Researcher: A binder for this site on ribosomal protein uS8 from Mesorhizobium japonicum must cover exposed hydrophobic side chains while accommodating the charged groups among them. How does an antibody Fv do both?

Target: MSLSDPLGDMLTRIRNAYGRKKSSVSTPASRLRTRVLDVLKAEGYIRDYSQTDFDNGKSEIEIELKYFDGAPVVREIARVSKPGRRVYVSAKSIPHVANGLGIAILSTPKGVMADHEAREQNVGGEILCQIF

Starting Fv: VH: QVQLVQSGAEVKKPGASVKVSCKAFGYTGYLSLIHWVRQAPGQGLEWVGWILPSDGITNYAQKFQGRVTMTRDTSISTAYMELSRLRSDDTAVYYCARNPGEPGPLGVLYYWGQGTMVTVSS VL: DIQMTQSPSSVSASVGDRVTIACRASQSIDYLLNWYQQRPGKAPQLLIYAASTLKSGVPSRFSGSGSGTDFTLTINSLQPEDFATYYCQQDRSLSPTFGGGTKLEIK

The predicted pose of the binder on its target:
Amino acid sequence: MSLSDPLGDMLTRIRNAYGRKKSSVSTPASRLRTRVLDVLKAEGYIRDYSQTDFDNGKSEIEIELKYFDGAPVVREIARVSKPGRRVYVSAKSIPHVANGLGIAILSTPKGVMADHEAREQNVGGEILCQIF
Amino acid sequence: QVQLVQSGAEVKKPGASVKVSCKAFGYTGYLSLIHWVRQAPGQGLEWVGWILPSDGITNYAQKFQGRVTMTRDTSISTAYMELSRLRSDDTAVYYCARNPGEPGPLGVLYYWGQGTMVTVSS
Amino acid sequence: DIQMTQSPSSVSASVGDRVTIACRASQSIDYLLNWYQQRPGKAPQLLIYAASTLKSGVPSRFSGSGSGTDFTLTINSLQPEDFATYYCQQDRSLSPTFGGGTKLEIK
């Protein structure tokens, strides 16, 4: 087993699936993955996702990718904070992605949320990833 | 149905300024950029810049920095491009164009205005 | 800036011919390349985006291919309405750039 960064693995699967213009992609389930997917869906970067729980205790997520008239809605998706090299910011230091055209997703004391929501709630946290 | 309607043709002298308008009709999304593209007679297409009308954020081609200003009036769904210190080589048709308004295809010029001819002559 | 080089600058062809137009980027743009058609006296119109995706309503005789730096637009079985100028354009960066255009003329 070599998943030292499960969130990073999911983001890579999404990136590759968009590059191949697939309609969906699967990933193992976890709470962090689900919370990030909630933000991606709310911000319009995926269409939906669903989870399947198996009898052996394993769970998988099927992510429904989003296109506008055949064009992917994601240009770039990147892990920012990684195991062994975490990145934290205060509420006042939250960066803007692509001059505000993209988002960052943060883990905060008030939950996992987009950068604009974290600024509104005046909370900082760990920058998990950025999407543009 | 999205439609972009531009202001009429302009004739200007060198050193003057011109302000072209682009009125958008129909649905627009959060990330609806208005791009400006020009075409000199017999020449190819040249990107001038874009504005995001919701926030007023702009991005200009380096060639036009300091001479172009893009603004908007969201109350009438209209974007503007103003080009100052005009020269004869600014004579061109100026188009506005819009991306689909979804994340992702920000540089896909999906909808086009009819064009505005700007002539700069002494 | 990402420079787009388009070739040929012009081509003469007959109705029914197959024509291929090339576009090369100065650096990798992945699949973020768009093609436009401009008929004389008209605004440009989008044909293809994301290298190979036809805009709704564009005839299937148009196709796009390529990734990275080298891209092609192919028109199979030319029709009279296809005689126009074609432009490629990258949208990898926030400052899009166009190729120099290819004029397709009737022979």

Modeller: Every structure and binding verdict here comes from computation, not experiment. H: and L: mark the binder's heavy and light chains, and unprefixed residues belong to the target. Numbering runs sequentially along each chain.

Researcher: What does H:P100L do, in CDR-H3?

Modeller: It is predicted to bind worse than the start. The proline rests against F68, whereas the leucine mutant has no reliably modelled pose. Leucine is also hydrophobic, so the loss may lie in proline's compact shape or its restraint of the loop.

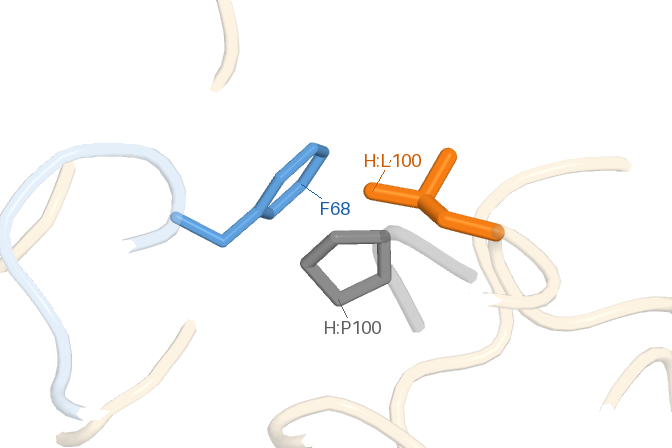
H:P100L beside F68, with the old side chain gray, the new one orange and the target blue. Throughout, dashed lines are the polar contacts of just the one model drawn; only those that persist from model to model count as bonds in the text.

Researcher: And L:D91Q, in CDR-L3?

Modeller: It comes out behind the start in the prediction. The aspartate forms a salt bridge with R75 and also hydrogen-bonds to it through the backbone. The mutant's placement is uncertain, but neutral glutamine cannot supply that charge pairing, which probably explains the decline.

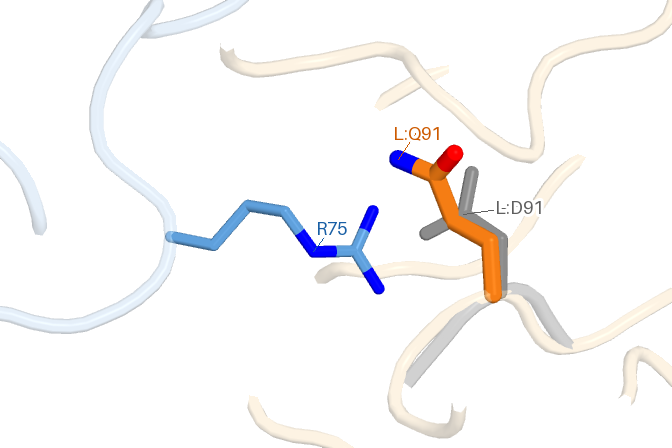
L:D91Q with target residue R75.

Researcher: What about H:Y30R, in CDR-H1?

Modeller: This replacement is predicted to be beneficial, giving the best design so far. Tyrosine has no consistent partner, while arginine forms a salt bridge with E43 and lies against H116. Its long, positively charged side chain seems suited to reaching these helical residues. Elsewhere, L:Y49 gains contact with F68 but loses its hydrogen bond to the D69 backbone, and L:T53 meets D69.

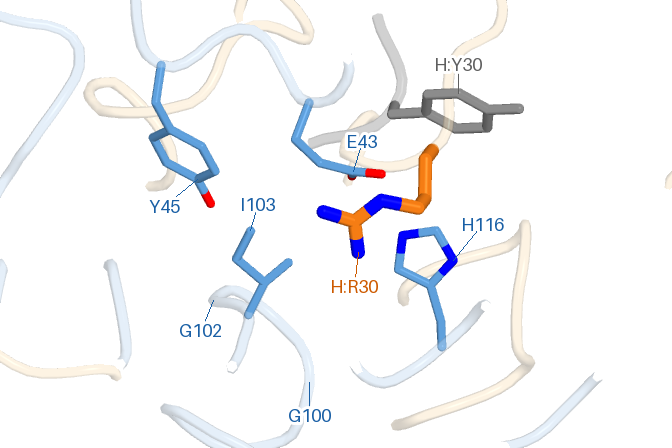
H:Y30R with target residues including E43, Y45 and H116.

Researcher: On that background, how does H:P105L fare in CDR-H3?

Modeller: It is superior by the score and is carried forward with H:R30. Both proline and leucine contact F68, but leucine may fit the aromatic ring better or let the loop settle differently. Consistent with a small adjustment, H:E102 now touches V73 and L:T53 touches A71.

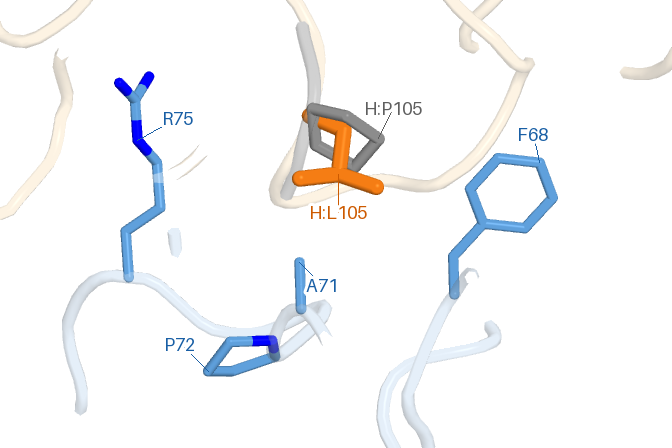
H:P105L with F68, A71, P72 and R75.

Researcher: What happens next door with H:G104Y?

Modeller: It is predicted to destabilize the complex greatly. The glycine hydrogen-bonds to V73, backbone to backbone, and with tyrosine no dependable pose emerges. Such a close approach of main chains probably leaves no room for a ring.

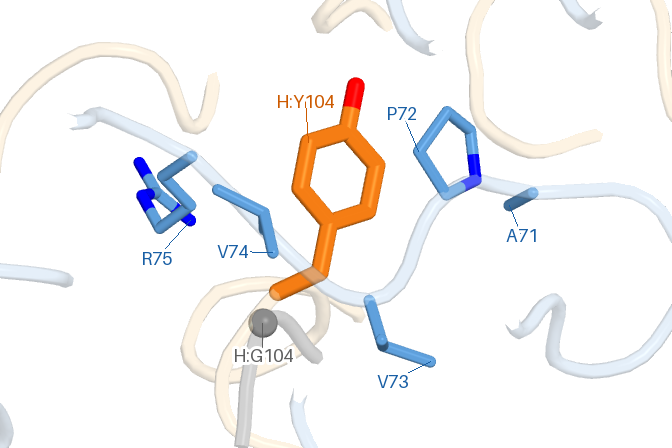
H:G104Y beside the target stretch from A71 to R75.

Researcher: And a smaller, charged side chain, H:G104D?

Modeller: That falls far behind the best design so far in the prediction. Aspartate could in principle pair with nearby R75, yet the mutant cannot be placed with confidence. The backbone bond to V73 may depend on having no side chain here.

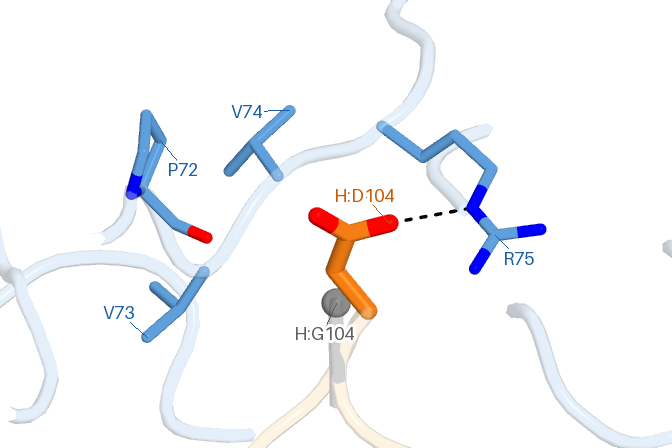
H:G104D with P72, V73, V74 and R75.

Researcher: What about the aliphatic H:G104I?

Modeller: It too is far inferior by the score, with no trustworthy pose. Aromatic, acidic and branched replacements all fare alike, suggesting that the approach to V73 needs glycine's small size or its unusual backbone freedom.

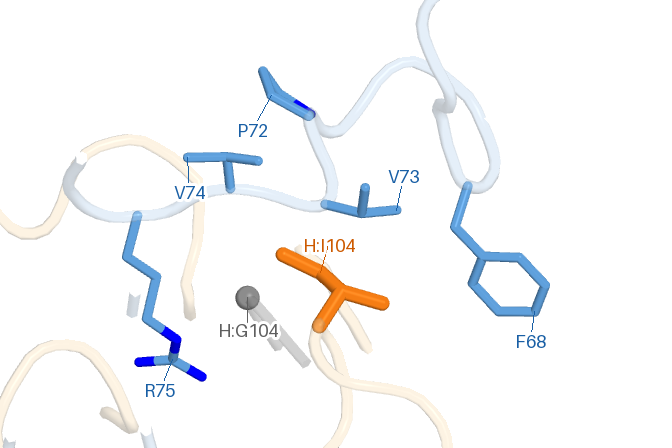
H:G104I with target residues including F68, V73 and R75.

Researcher: How does H:L105K compare?

Modeller: It is predicted to bind far worse, so leucine stays. Leucine lies against F68, while the lysine mutant's binding geometry is unresolved. Burying a charge beside that ring would plausibly cost hydration without providing a partner in return.

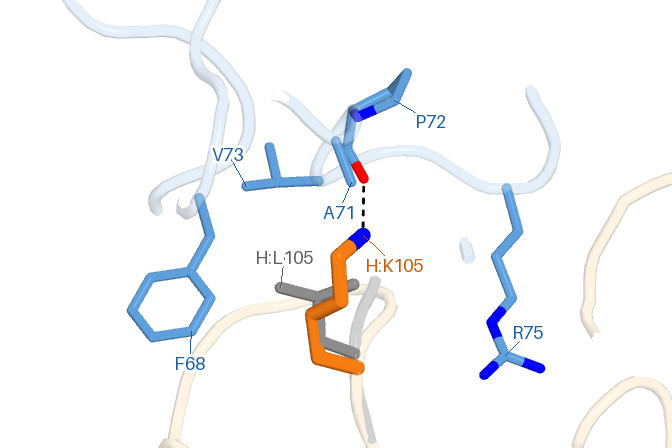
H:L105K with target residues including F68, A71 and P72.

Researcher: Back in CDR-H1, what does H:R30F do?

Modeller: The replacement is predicted to be deleterious. Phenylalanine gives up arginine's salt bridge with E43 and its contact with H116, finding no lasting substitute. H:P103 also loses touch with V73. Hydrophobic bulk alone seems to offer little here.

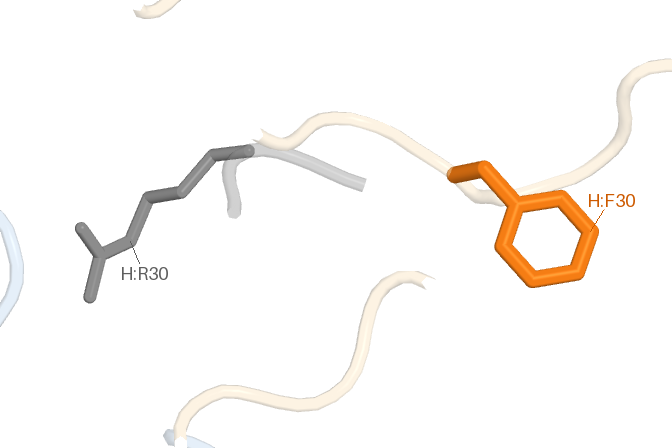
H:R30F, with the old binder laid onto the new pose and no target residue close enough to draw.

Researcher: And the reversion, H:R30Y?

Modeller: It is inferior by the score, and arginine is retained. The E43 and H116 contacts disappear again, and tyrosine engages nothing steadily. The preference for arginine therefore holds with H:L105 present.

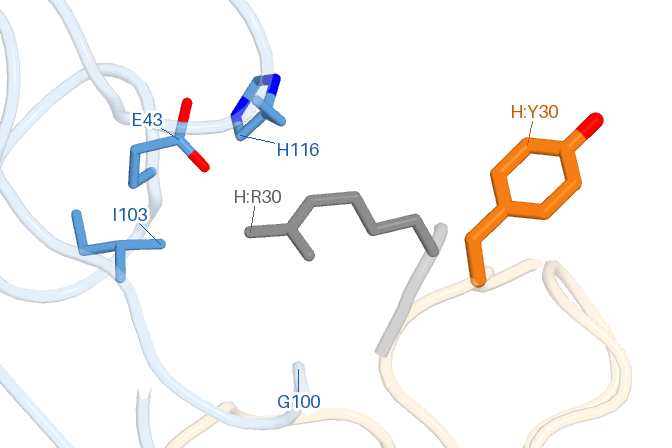
H:R30Y with E43, G100, I103 and H116.

Researcher: What follows from H:E102A, in CDR-H3?

Modeller: It is predicted to be strongly deleterious. Alanine still touches F68 and V73, but glutamate's salt bridge with K66 is gone, as is the one between H:R30 and E43. Since the nonpolar partners remain, lost charge pairing is the likely cause.

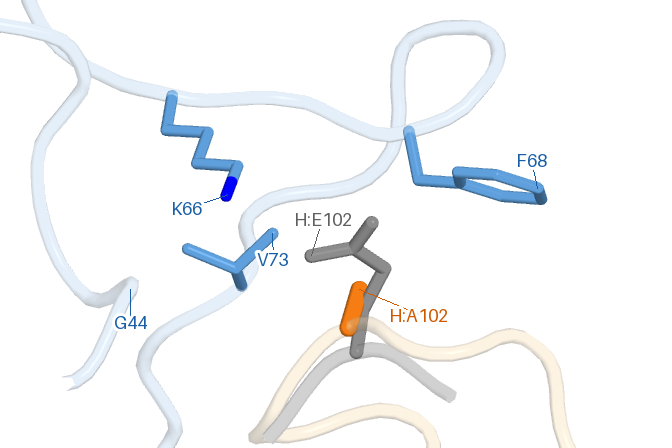
H:E102A with G44, K66, F68 and V73.

Researcher: How about L:T53M, in CDR-L2?

Modeller: This mutant comes out behind in the prediction. Threonine sits against D69, G70 and A71, whereas methionine keeps only G70. L:Y49 regains its hydrogen bond to the D69 backbone, apparently without compensating. A short side chain may follow this loop more closely.

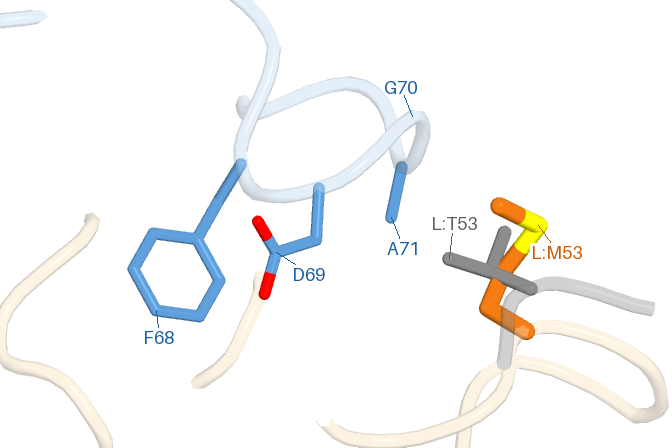
L:T53M beside F68, D69, G70 and A71.

Researcher: What does H:G107L do, in CDR-H3?

Modeller: It is predicted to stabilize the complex greatly, and joins H:Y30R + H:P105L in the best design so far. This glycine makes no persistent target contact, while leucine reaches L101, and H:W50 gains contact with N99. The added side chain probably fills space around L101 and shields it from water. Two glycines in one loop can thus respond very differently to replacement.

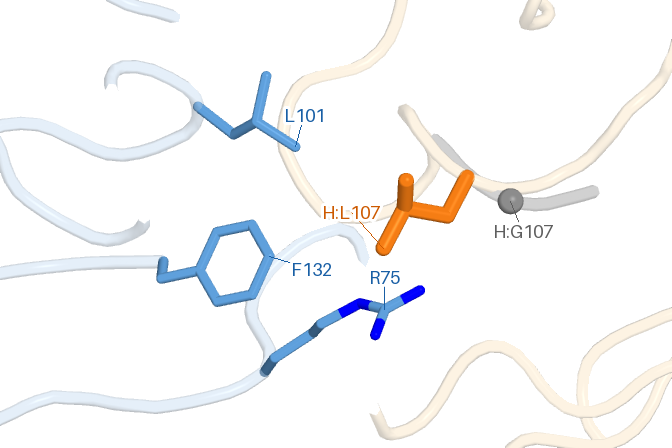
H:G107L with R75, L101 and F132.

Researcher: From there, what about L:T53K?

Modeller: It is predicted to bind worse. In this background threonine contacts D69 and A71, and lysine exchanges both for G70. No salt bridge with D69 appears, so a nearby opposite charge does not guarantee a pairing.

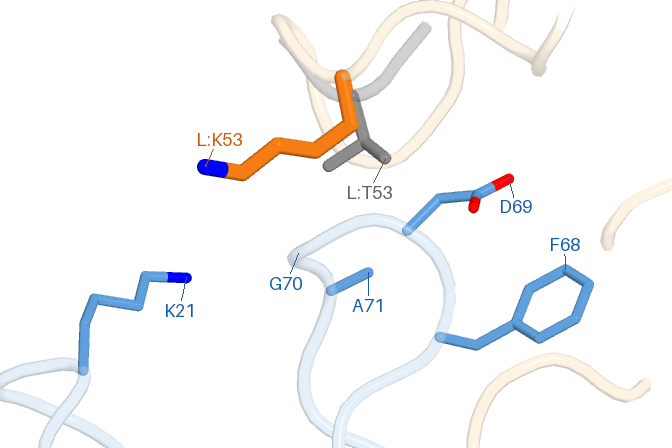
L:T53K with K21 and the target loop from F68 to A71.

Researcher: And L:L32Q, in CDR-L1?

Modeller: It is predicted to be neutral and is not carried forward. Leucine leans on R75, whereas glutamine hydrogen-bonds to it. Arginine offers both a hydrocarbon stem and a polar tip, so the two interactions may be worth about the same.

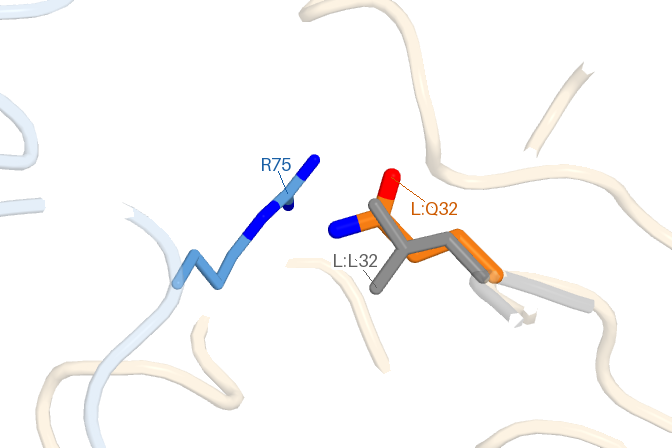
L:L32Q with target residue R75.

Researcher: How does L:T53H fare?

Modeller: It is inferior by the score, so threonine stays. Histidine keeps A71, adds G70 and hydrogen-bonds to the D69 backbone, but loses threonine's packing against D69. The backbone hydrogen bond from H:G104 to R75 also goes. Methionine, lysine and histidine all forfeit that D69 packing, suggesting that larger side chains fit poorly.

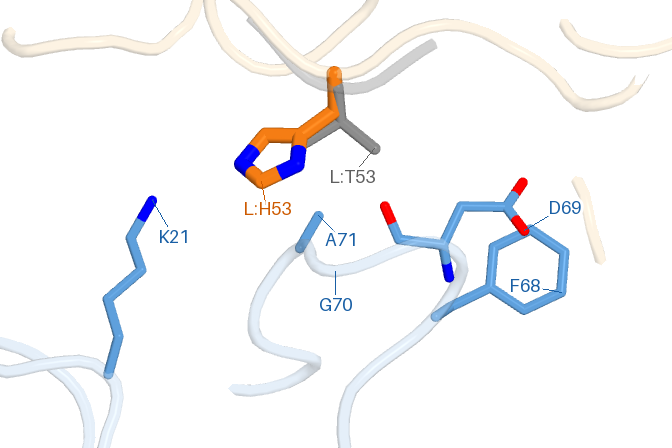
L:T53H with K21, F68, D69, G70 and A71.

Researcher: Which design is best overall?

Modeller: H:Y30R + H:P105L + H:G107L, which is predicted to bind far better than the start and has a confidently modelled interface.

Its sequence: VH: QVQLVQSGAEVKKPGASVKVSCKAFGYTGRLSLIHWVRQAPGQGLEWVGWILPSDGITNYAQKFQGRVTMTRDTSISTAYMELSRLRSDDTAVYYCARNPGEPGLLLVLYYWGQGTMVTVSS VL: DIQMTQSPSSVSASVGDRVTIACRASQSIDYLLNWYQQRPGKAPQLLIYAASTLKSGVPSRFSGSGSGTDFTLTINSLQPEDFATYYCQQDRSLSPTFGGGTKLEIK

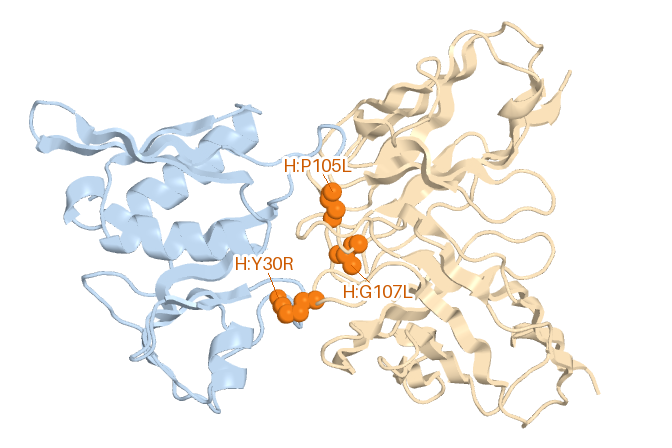
The whole final complex, with the target pale blue, the binder pale orange and the side chains of H:Y30R + H:P105L + H:G107L as orange spheres.

Researcher: What does this target want from a binder?

Modeller: The predictions favor nonpolar cover for two patches. F68 is surrounded by residues including H:P100, H:L105 and H:Y110, while L101 meets H:L33, H:W50, H:L106 and H:L107.

Around these patches they favor complementary charges: acidic H:E102 for K66 and L:D91 for R75. L:R92 also pairs with E76, though no mutant tests it. Arginine is preferred at H:30, although in the final model it hydrogen-bonds to and rests on H116 without the E43 salt bridge.

They also favor glycine at H:104 for the backbone bond to V73, and compact threonine at L:53, while L:32 accepts leucine or glutamine. They weigh against leucine at H:100, aromatics at H:30, lysine at H:105, neutralizing either acidic anchor, and adding bulk at H:104 or L:53.